# Mutating a nanobody against a streptococcal GTP cyclohydrolase

The starting design is a nanobody that sits against a largely helical patch of a Streptococcus GTP cyclohydrolase, shown here as what may be a single domain. All structures and outcomes are model predictions, untested by experiment.

Target: MAFQKTKGRYASFGIATSLPPELIDTFWEIIDHYLKGVFPLNSILTFKIIKNNNYLSYEYFDRKAGTRIVFDYKARFDPFYPETVYIVDNSGIETILLPHELN

Starting nanobody: QVQLVESGGGSVQPGESLRLSCQASGRSISNFVMAWYRQAPGKQRELVARITRLGLTLYGDSAWGRFTISRDNTRNTVYLQMTSLNVEDTAVYYCNGVPYDPYDPDSSDDYWGRGTQVTVSS

Predicted starting complex, target first:
Amino acid sequence: MAFQKTKGRYASFGIATSLPPELIDTFWEIIDHYLKGVFPLNSILTFKIIKNNNYLSYEYFDRKAGTRIVFDYKARFDPFYPETVYIVDNSGIETILLPHELN
Amino acid sequence: QVQLVESGGGSVQPGESLRLSCQASGRSISNFVMAWYRQAPGKQRELVARITRLGLTLYGDSAWGRFTISRDNTRNTVYLQMTSLNVEDTAVYYCNGVPYDPYDPDSSDDYWGRGTQVTVSS
Repeated sequence: MAFQKTKGRYASFGIATSLPPELIDTFWEIIDHYLKGVFPLNSILTFKIIKNNNYLSYEYFDRKAGTRIVFDYKARFDPFYPETVYIVDNSGIETILLPHELN
Repeated sequence: QVQLVESGGGSVQPGESLRLSCQASGRSISNFVMAWYRQAPGKQRELVARITRLGLTLYGDSAWGRFTISRDNTRNTVYLQMTSLNVEDTAVYYCNGVPYDPYDPDSSDDYWGRGTQVTVSS
């Protein structure tokens, strides 16, 4: 399974200029403390940043497994944040990407 | 080295509330993932609640909707507010802490408190 041993963690230029560092780090906290070891993880993870009143939530989705988990986070929602975010594991090099950056 | 000391346990009747505290000493917990676990006699230890260093929370099924975990890094303390207690909540409650760096996430050794007894009975 993917995300088993981390060699390095990175955010694309698009992510780094679209999200504050705190929100970027929260993706890693979700993977490490709530997903890894609990669910089998694919090499590409799909997240959404969704509005929750004045705050935001992270939504993890695995279509094949039928898994959908919402993580509430007390940070103000900003409609300029990317809605969909991918996180890719390539042999221990884990990268947060915008959808158009997969190619 | 970190020491975790729980307090606030005791005996209550069903429907009542308790607030548990976990005081950390030796190091700041600002970079720790903190959790409460519980263990009833003859059962395996189970997660009650977890809070990351940035405040993201997760609750176990038995706690969801009734318990709230929070942290105060300036007091080096973690709390568990328990409401609507029932007899199935009777257990020893343990504070747990793990240092965490998202850019070096390999596991560190856990730190555990000695536990505080919560008893819910009529």

Numbering runs sequentially along each chain, not by an antibody scheme. The binder's CDR2 loop lays Leu54, Leu56 and Leu58 against a surface that includes target Tyr34 and Tyr73, while its Arg53 pairs with target Asp25 and Glu29. From CDR3, Tyr100, Pro102 and Tyr103 gather around target Trp28. Each design mutates the best binder so far, called the template.

## 1. Thr57Asn + Tyr100Phe

Binding-wise, the Thr57Asn + Tyr100Phe variant is predicted to be severely impaired. No reliable pose emerges. Thr57 only grazes target Tyr34, whereas Tyr100 hydrogen-bonds to target Asp32 and the Trp28 backbone. Phenylalanine lacks the hydroxyl, making it the likelier cause, though this pair cannot establish that.

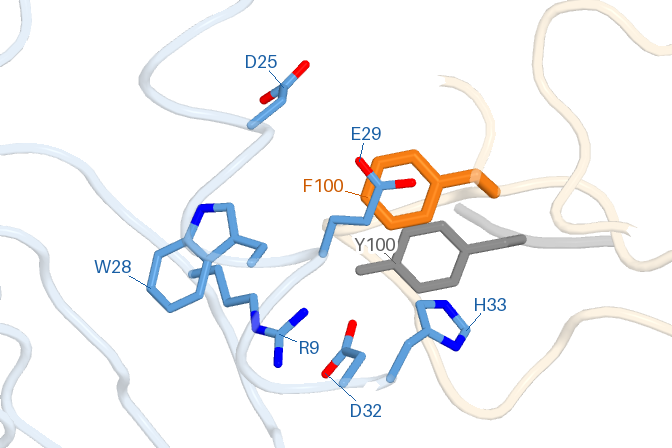
Tyr100Phe (old side chain gray, new orange) near target Trp28, Glu29, Asp32 and His33 (blue). Dashes in these pictures mark polar contacts in a single prediction; only those that persist from model to model count as bonds in the text.

## 2. Ile51Leu + Leu56Tyr + Pro102Gln

Relative to the template, Ile51Leu + Leu56Tyr + Pro102Gln seems, in the model, to strongly disfavor complex formation. Placement becomes uncertain. Ile51 is peripheral, but Leu56 nestles among target Thr26, Ile30, Tyr34, Phe71 and Tyr73, and Pro102 rests against target Trp28. Tyrosine may crowd the first site, and glutamine may loosen CDR3.

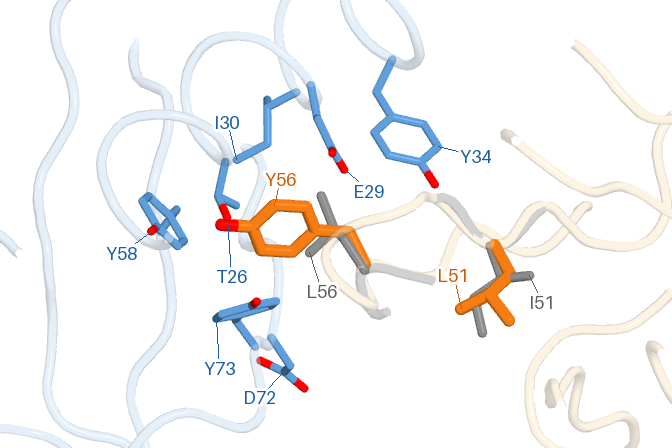
Leu56Tyr and Ile51Leu, laid onto the earlier pose, near target Ile30, Tyr34 and Tyr73.

## 3. Pro105Val

The binder carrying Pro105Val shows essentially no change in predicted affinity. Proline touches target Thr6 and Arg9, while valine keeps only Thr6, suggesting that this Arg9 contact contributes little. The template retains proline.

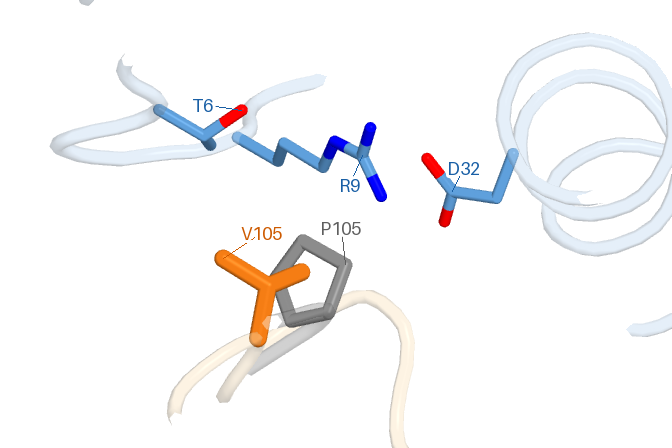
Pro105Val beside target Thr6, Arg9 and Asp32.

## 4. Arg50His + Val98Arg

With Arg50His + Val98Arg in place, predicted binding is stronger than for the template. Arg50 hydrogen-bonds to the backbone of target His33; His50 instead lies against target His33 and Tyr34 and hydrogen-bonds to Tyr34. Arg98 just reaches target His33, where valine has no lasting contact. A compact polar ring may suit this aromatic patch, but neither mutation is tested alone. Both enter the template.

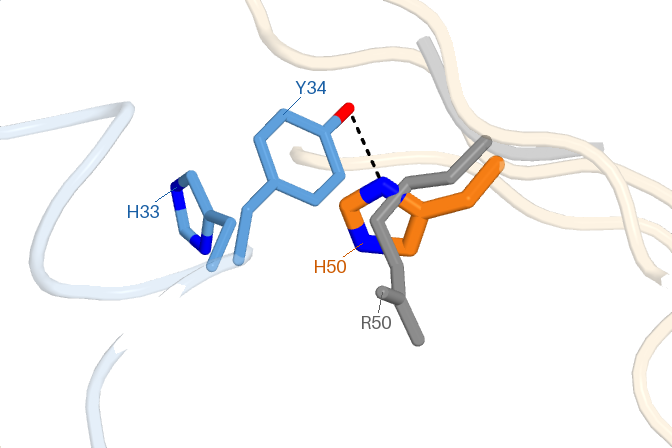
Arg50His beside target His33 and Tyr34.

## 5. Tyr100Phe

Binding-wise, Tyr100Phe alone is predicted to be severely damaging. The model finds no dependable pose. Phenylalanine keeps the ring that lies against target Glu29, Asp32 and His33, so the hydroxyl's hydrogen bonds appear essential. Their loss could also account for design 1.

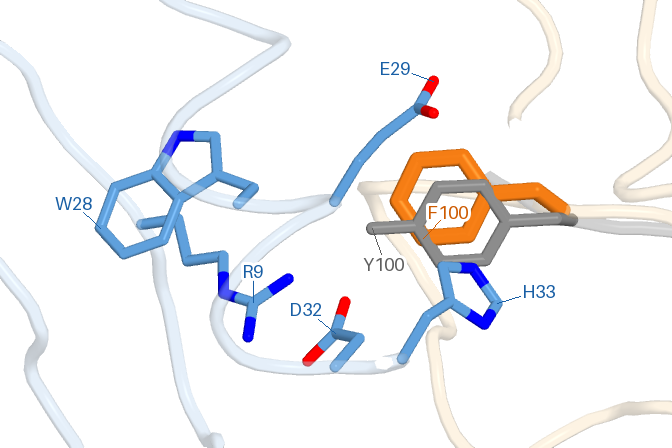
Tyr100Phe near target Trp28, Glu29, Asp32 and His33.

## 6. Arg53His

Relative to the template, Arg53His is predicted to disfavor complex formation. Salt bridges to target Asp25 and Glu29 give way to a hydrogen bond and packing with Glu29 alone, and neighboring Leu54 loses hold of target Asp25 and Tyr73. Shorter and mostly neutral, histidine probably cannot span these carboxylates.

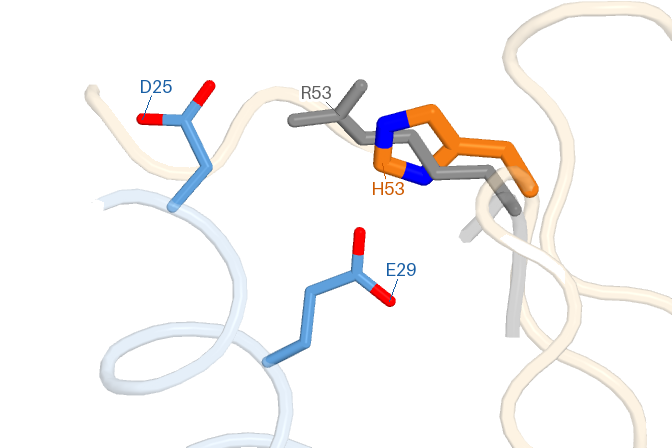
Arg53His facing target Asp25 and Glu29.

## 7. His50Met + Arg53Tyr + Arg98Asn

The binder carrying His50Met + Arg53Tyr + Arg98Asn shows a large loss of predicted affinity. Its position is unresolved. Methionine is poorly suited to replace the hydrogen bond to target Tyr34, tyrosine cannot form Arg53's salt bridges, and Arg98's light touch on target His33 is also at stake.

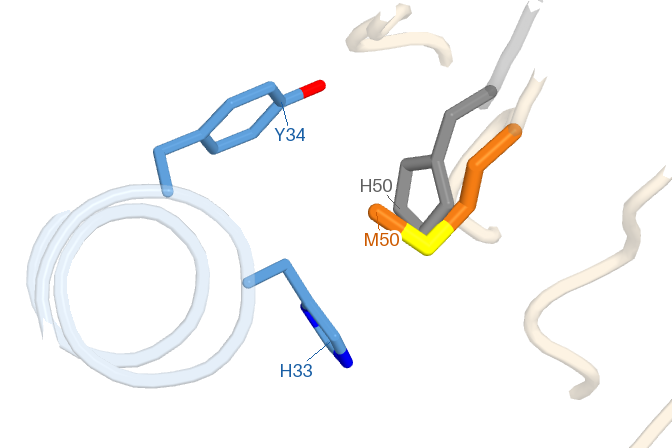
His50Met near target His33 and Tyr34.

## 8. Leu58Tyr

With Leu58Tyr in place, predicted binding is about the same as for the template. Either side chain leans against target Tyr34, so the aromatic ring apparently adds little. Leucine stays.

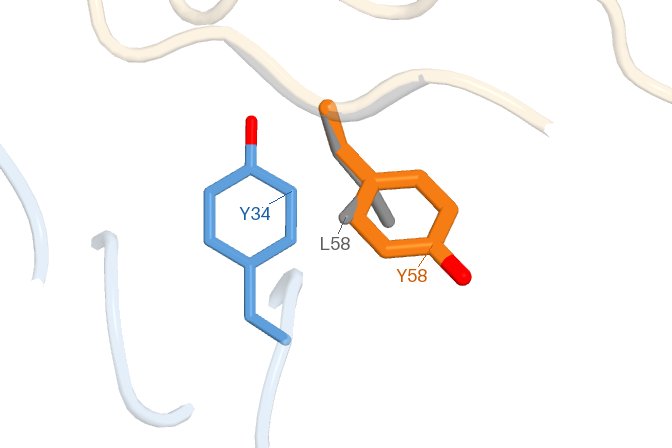
Leu58Tyr beside target Tyr34.

## 9. Leu56Asn + Tyr103His

Binding-wise, the Leu56Asn + Tyr103His variant is predicted to be impaired. Asn56 keeps the backbone hydrogen bond to target Tyr34 but loses target Thr26 and Ile30. His103 only brushes target Arg9 and Asp25, giving up tyrosine's hydrogen bond to Asp25 and contact with target Trp28. Binder His50 also disengages from target Tyr34. Both replacements plausibly fill their sites less well.

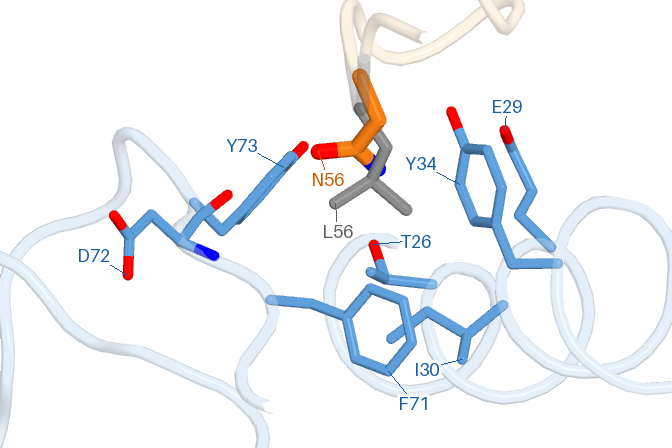
Leu56Asn among target Thr26, Ile30, Tyr34 and Tyr73.

## 10. Thr57Ile + Tyr103Phe + Pro105Ile

In the model, Thr57Ile + Tyr103Phe + Pro105Ile seems to strongly disfavor complex formation. No clear docking results. Thr57 makes little contact and position 105 tolerates valine, so suspicion falls on losing Tyr103's hydrogen bond to target Asp25, although that change is not isolated.

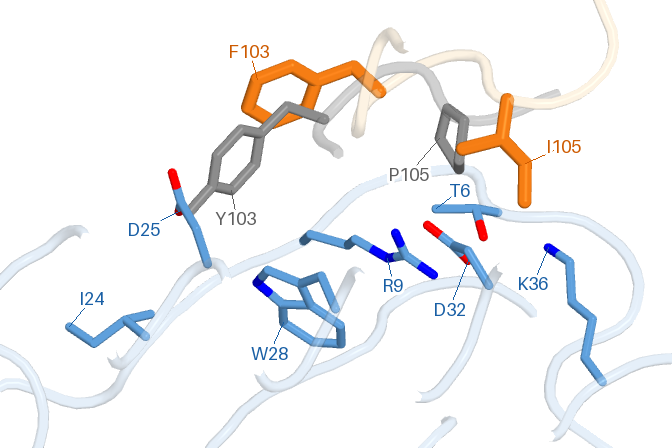
Pro105Ile and Tyr103Phe, laid onto the earlier pose, near target Thr6, Arg9, Asp25 and Trp28.

## 11. Arg53Ala + Leu56Glu + Pro102His

The binder carrying Arg53Ala + Leu56Glu + Pro102His shows a steep drop in predicted affinity. It cannot be placed reliably. Alanine removes the salt bridges, glutamate brings charge to a largely nonpolar site, and histidine replaces the rigid ring against target Trp28. Any of these could contribute.

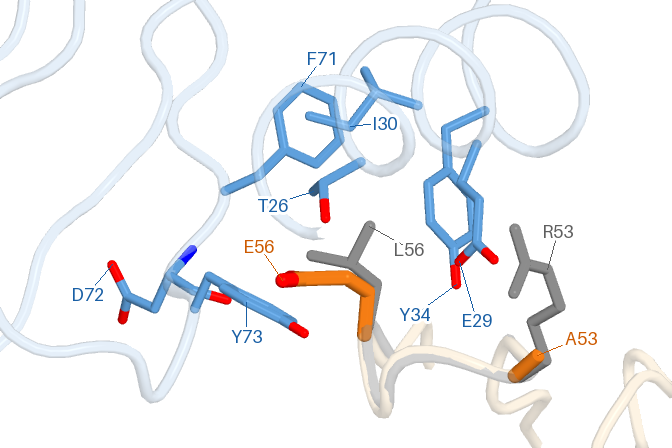
Leu56Glu and Arg53Ala, laid onto the earlier pose, near target Glu29, Ile30, Tyr34 and Tyr73.

## 12. Tyr100Trp

With Tyr100Trp in place, predicted binding is far weaker than for the template. The pose is ill-defined. Tryptophan is bulkier, and its ring NH presumably cannot reproduce the hydroxyl's bonds to target Trp28 and Asp32. As with phenylalanine, aromatic character alone seems insufficient.

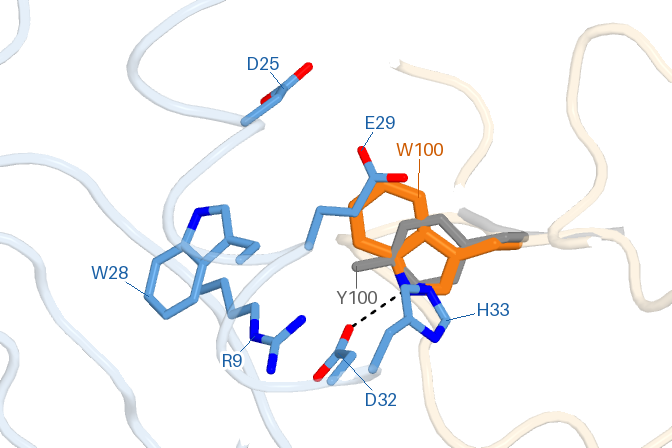
Tyr100Trp near target Trp28, Glu29, Asp32 and His33.

## 13. Thr52Ile + Arg53Lys + Asp106Glu

Binding-wise, the Thr52Ile + Arg53Lys + Asp106Glu variant is predicted to be greatly impaired. Ile52 keeps threonine's packing but loses its hydrogen bond to target Glu29. Lys53 pairs with Glu29 but not Asp25, hydrogen-bonding instead to target Thr26 and the Glu22 backbone. Glu106 retains a salt bridge to target Lys36 but drops the bond to the Thr6 backbone. Binder His50 also loses its hydrogen bond. Retaining charge evidently does not preserve this polar network.

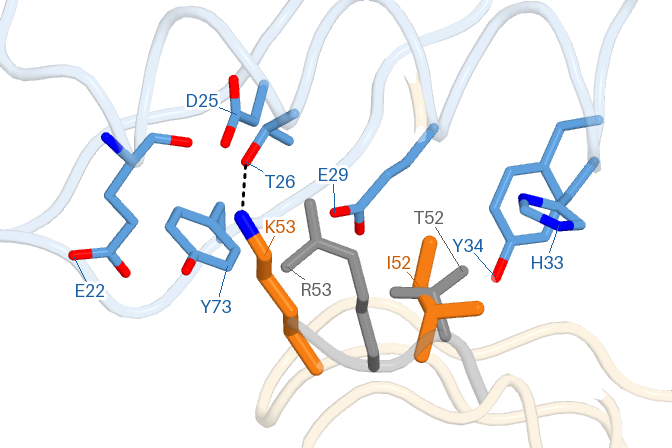
Thr52Ile and Arg53Lys near target Glu22, Asp25, Thr26 and Glu29.

## 14. Arg53Tyr + Tyr100Gly + Pro102Leu

Relative to the template, Arg53Tyr + Tyr100Gly + Pro102Leu is predicted to strongly disfavor complex formation. No trustworthy arrangement appears. Removing Tyr100's side chain could suffice, and the binder also gives up Arg53's charge and the proline against target Trp28.

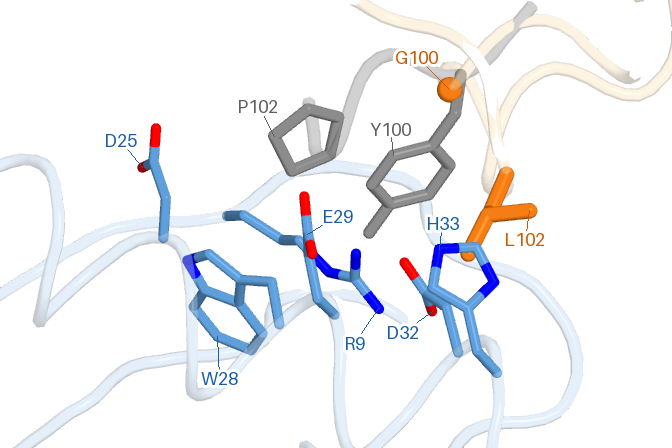
Pro102Leu and Tyr100Gly, laid onto the earlier pose, near target Arg9, Trp28 and Asp32.

## 15. Val33Pro + Ile51Leu + Tyr103Asn

The binder carrying Val33Pro + Ile51Leu + Tyr103Asn shows a large loss of computed affinity. Its orientation is uncertain. Asparagine is probably too short to replace Tyr103 against target Arg9, Asp25 and Trp28. Proline may distort the binder's backbone opposite target His33, while Ile51 has no persistent target contact to lose.

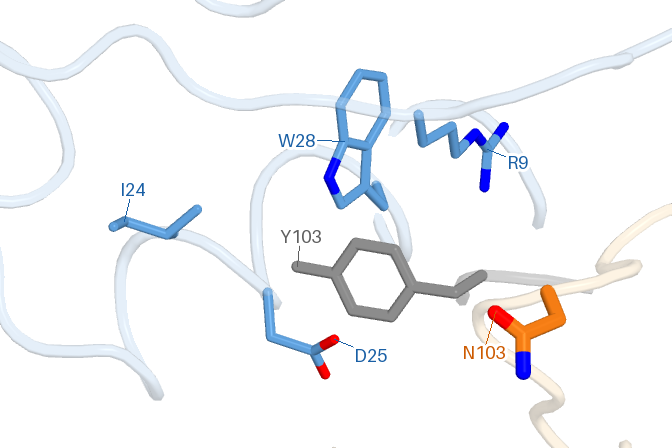
Tyr103Asn near target Arg9, Asp25 and Trp28.

## 16. Val33Ala

With Val33Ala in place, predicted binding is stronger than for the template. Valine presses against target His33, whereas alanine only skims it. Reduced contact does not itself explain the gain, though the smaller side chain may relieve crowding. Ala33 joins the template.

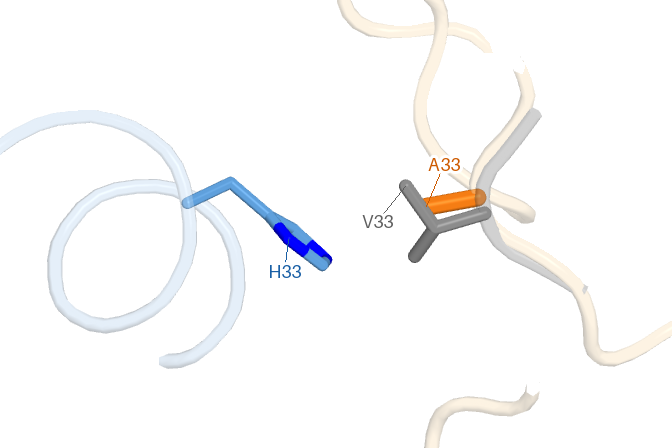
Binder mutation Val33Ala beside target His33.

## 17. Thr52Asn + Leu54Met + Leu56Phe

Binding-wise, the Thr52Asn + Leu54Met + Leu56Phe variant is predicted to be severely impaired. The model settles on no pose. In the template, Thr52 hydrogen-bonds to target Glu29 and both leucines touch target Tyr73. Enlarging these neighbors together may overfill the space beneath CDR2.

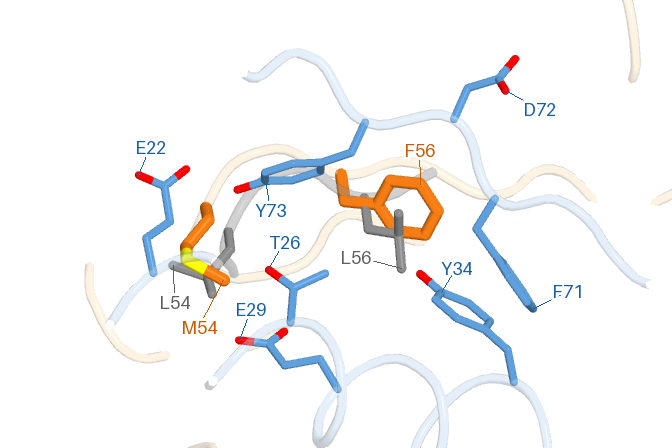
Leu56Phe and Leu54Met near target Thr26, Glu29, Tyr34 and Tyr73.

## 18. Leu54Trp

In the model, Leu54Trp seems to disfavor complex formation. Tryptophan keeps the backbone hydrogen bond to target Tyr73, reaches Glu22 and hydrogen-bonds to Glu29, but loses Asp25. Binder Leu56 also leaves target Thr26, suggesting that the bulky ring unsettles the loop.

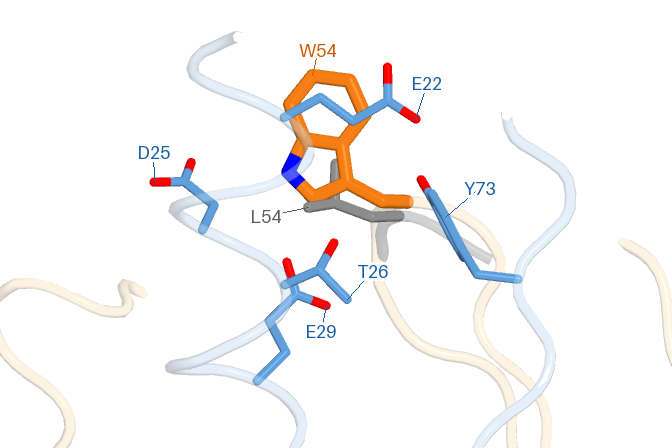
Leu54Trp among target Glu22, Asp25, Glu29 and Tyr73.

## 19. Leu58Gly + Asp101Asn + Asp110Glu

The binder carrying Leu58Gly + Asp101Asn + Asp110Glu shows a gain in predicted affinity. The pose shifts: position 58 leaves target Tyr34 and lightly meets Asp72 and Tyr73. Binder Leu47 now reaches target Tyr34, His50 trades target His33 for Tyr73, and Thr52 loses its hydrogen bond to target Glu29. Positions 101 and 110 make no lasting contact before or after. Glycine may permit the shift, but its effect is not isolated. All three mutations are kept.

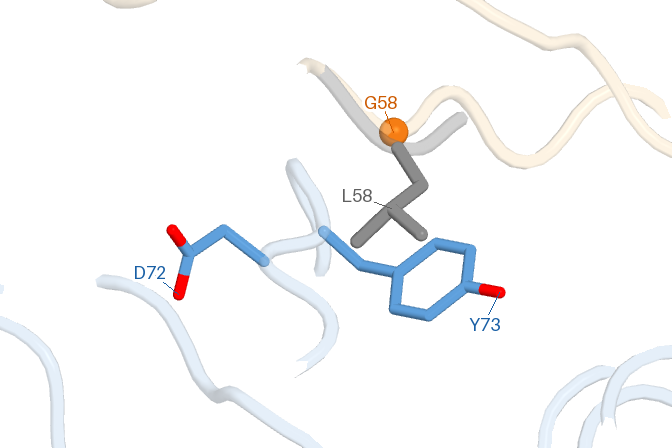
Leu58Gly near target Asp72 and Tyr73, with the old binder laid onto the new pose.

## The final design

Design 19 is the best overall, with a confidently modelled interface and much stronger predicted binding than the start. It carries Val33Ala, Arg50His, Leu58Gly, Val98Arg, Asp101Asn and Asp110Glu.

Final nanobody: QVQLVESGGGSVQPGESLRLSCQASGRSISNFAMAWYRQAPGKQRELVAHITRLGLTGYGDSAWGRFTISRDNTRNTVYLQMTSLNVEDTAVYYCNGRPYNPYDPDSSDEYWGRGTQVTVSS

Binder Thr57 and Tyr59 form backbone-to-backbone hydrogen bonds with target Lys74 and Asp72, respectively, and framework Trp64 rests against target Tyr55 and residues 72–74. Binder Asp61 lies close to target Asp72, a possible repulsion.

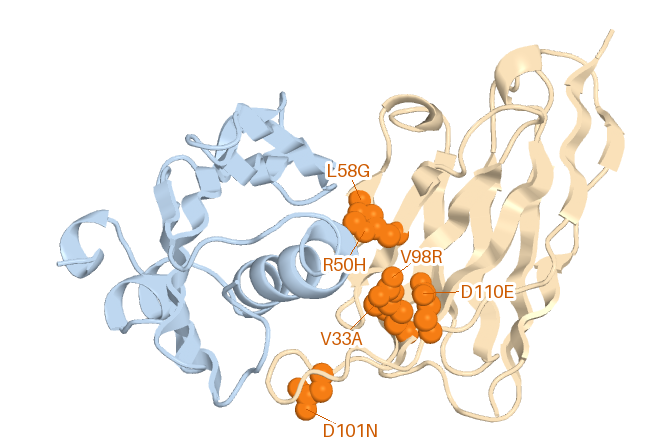
The final complex, target pale blue and binder pale orange, with side chains that differ from the start as orange spheres.

## What this target wants

The predictions favor tyrosine at binder position 100, hydrogen-bonding to target Asp32 and the helix backbone, and arginine at 53, facing the acidic Asp25 and Glu29. They favor leucines at 54 and 56 and, on evidence from combined mutations only, Pro102 and Tyr103 near target Arg9 and Trp28, with His50 against target Tyr34. Alanine is preferred to valine at binder position 33, while 58 and 105 tolerate some variation.

The changes to avoid are removing Tyr100's hydroxyl, neutralizing Arg53, enlarging Leu54 and, less certainly, putting polar or aromatic side chains at 56.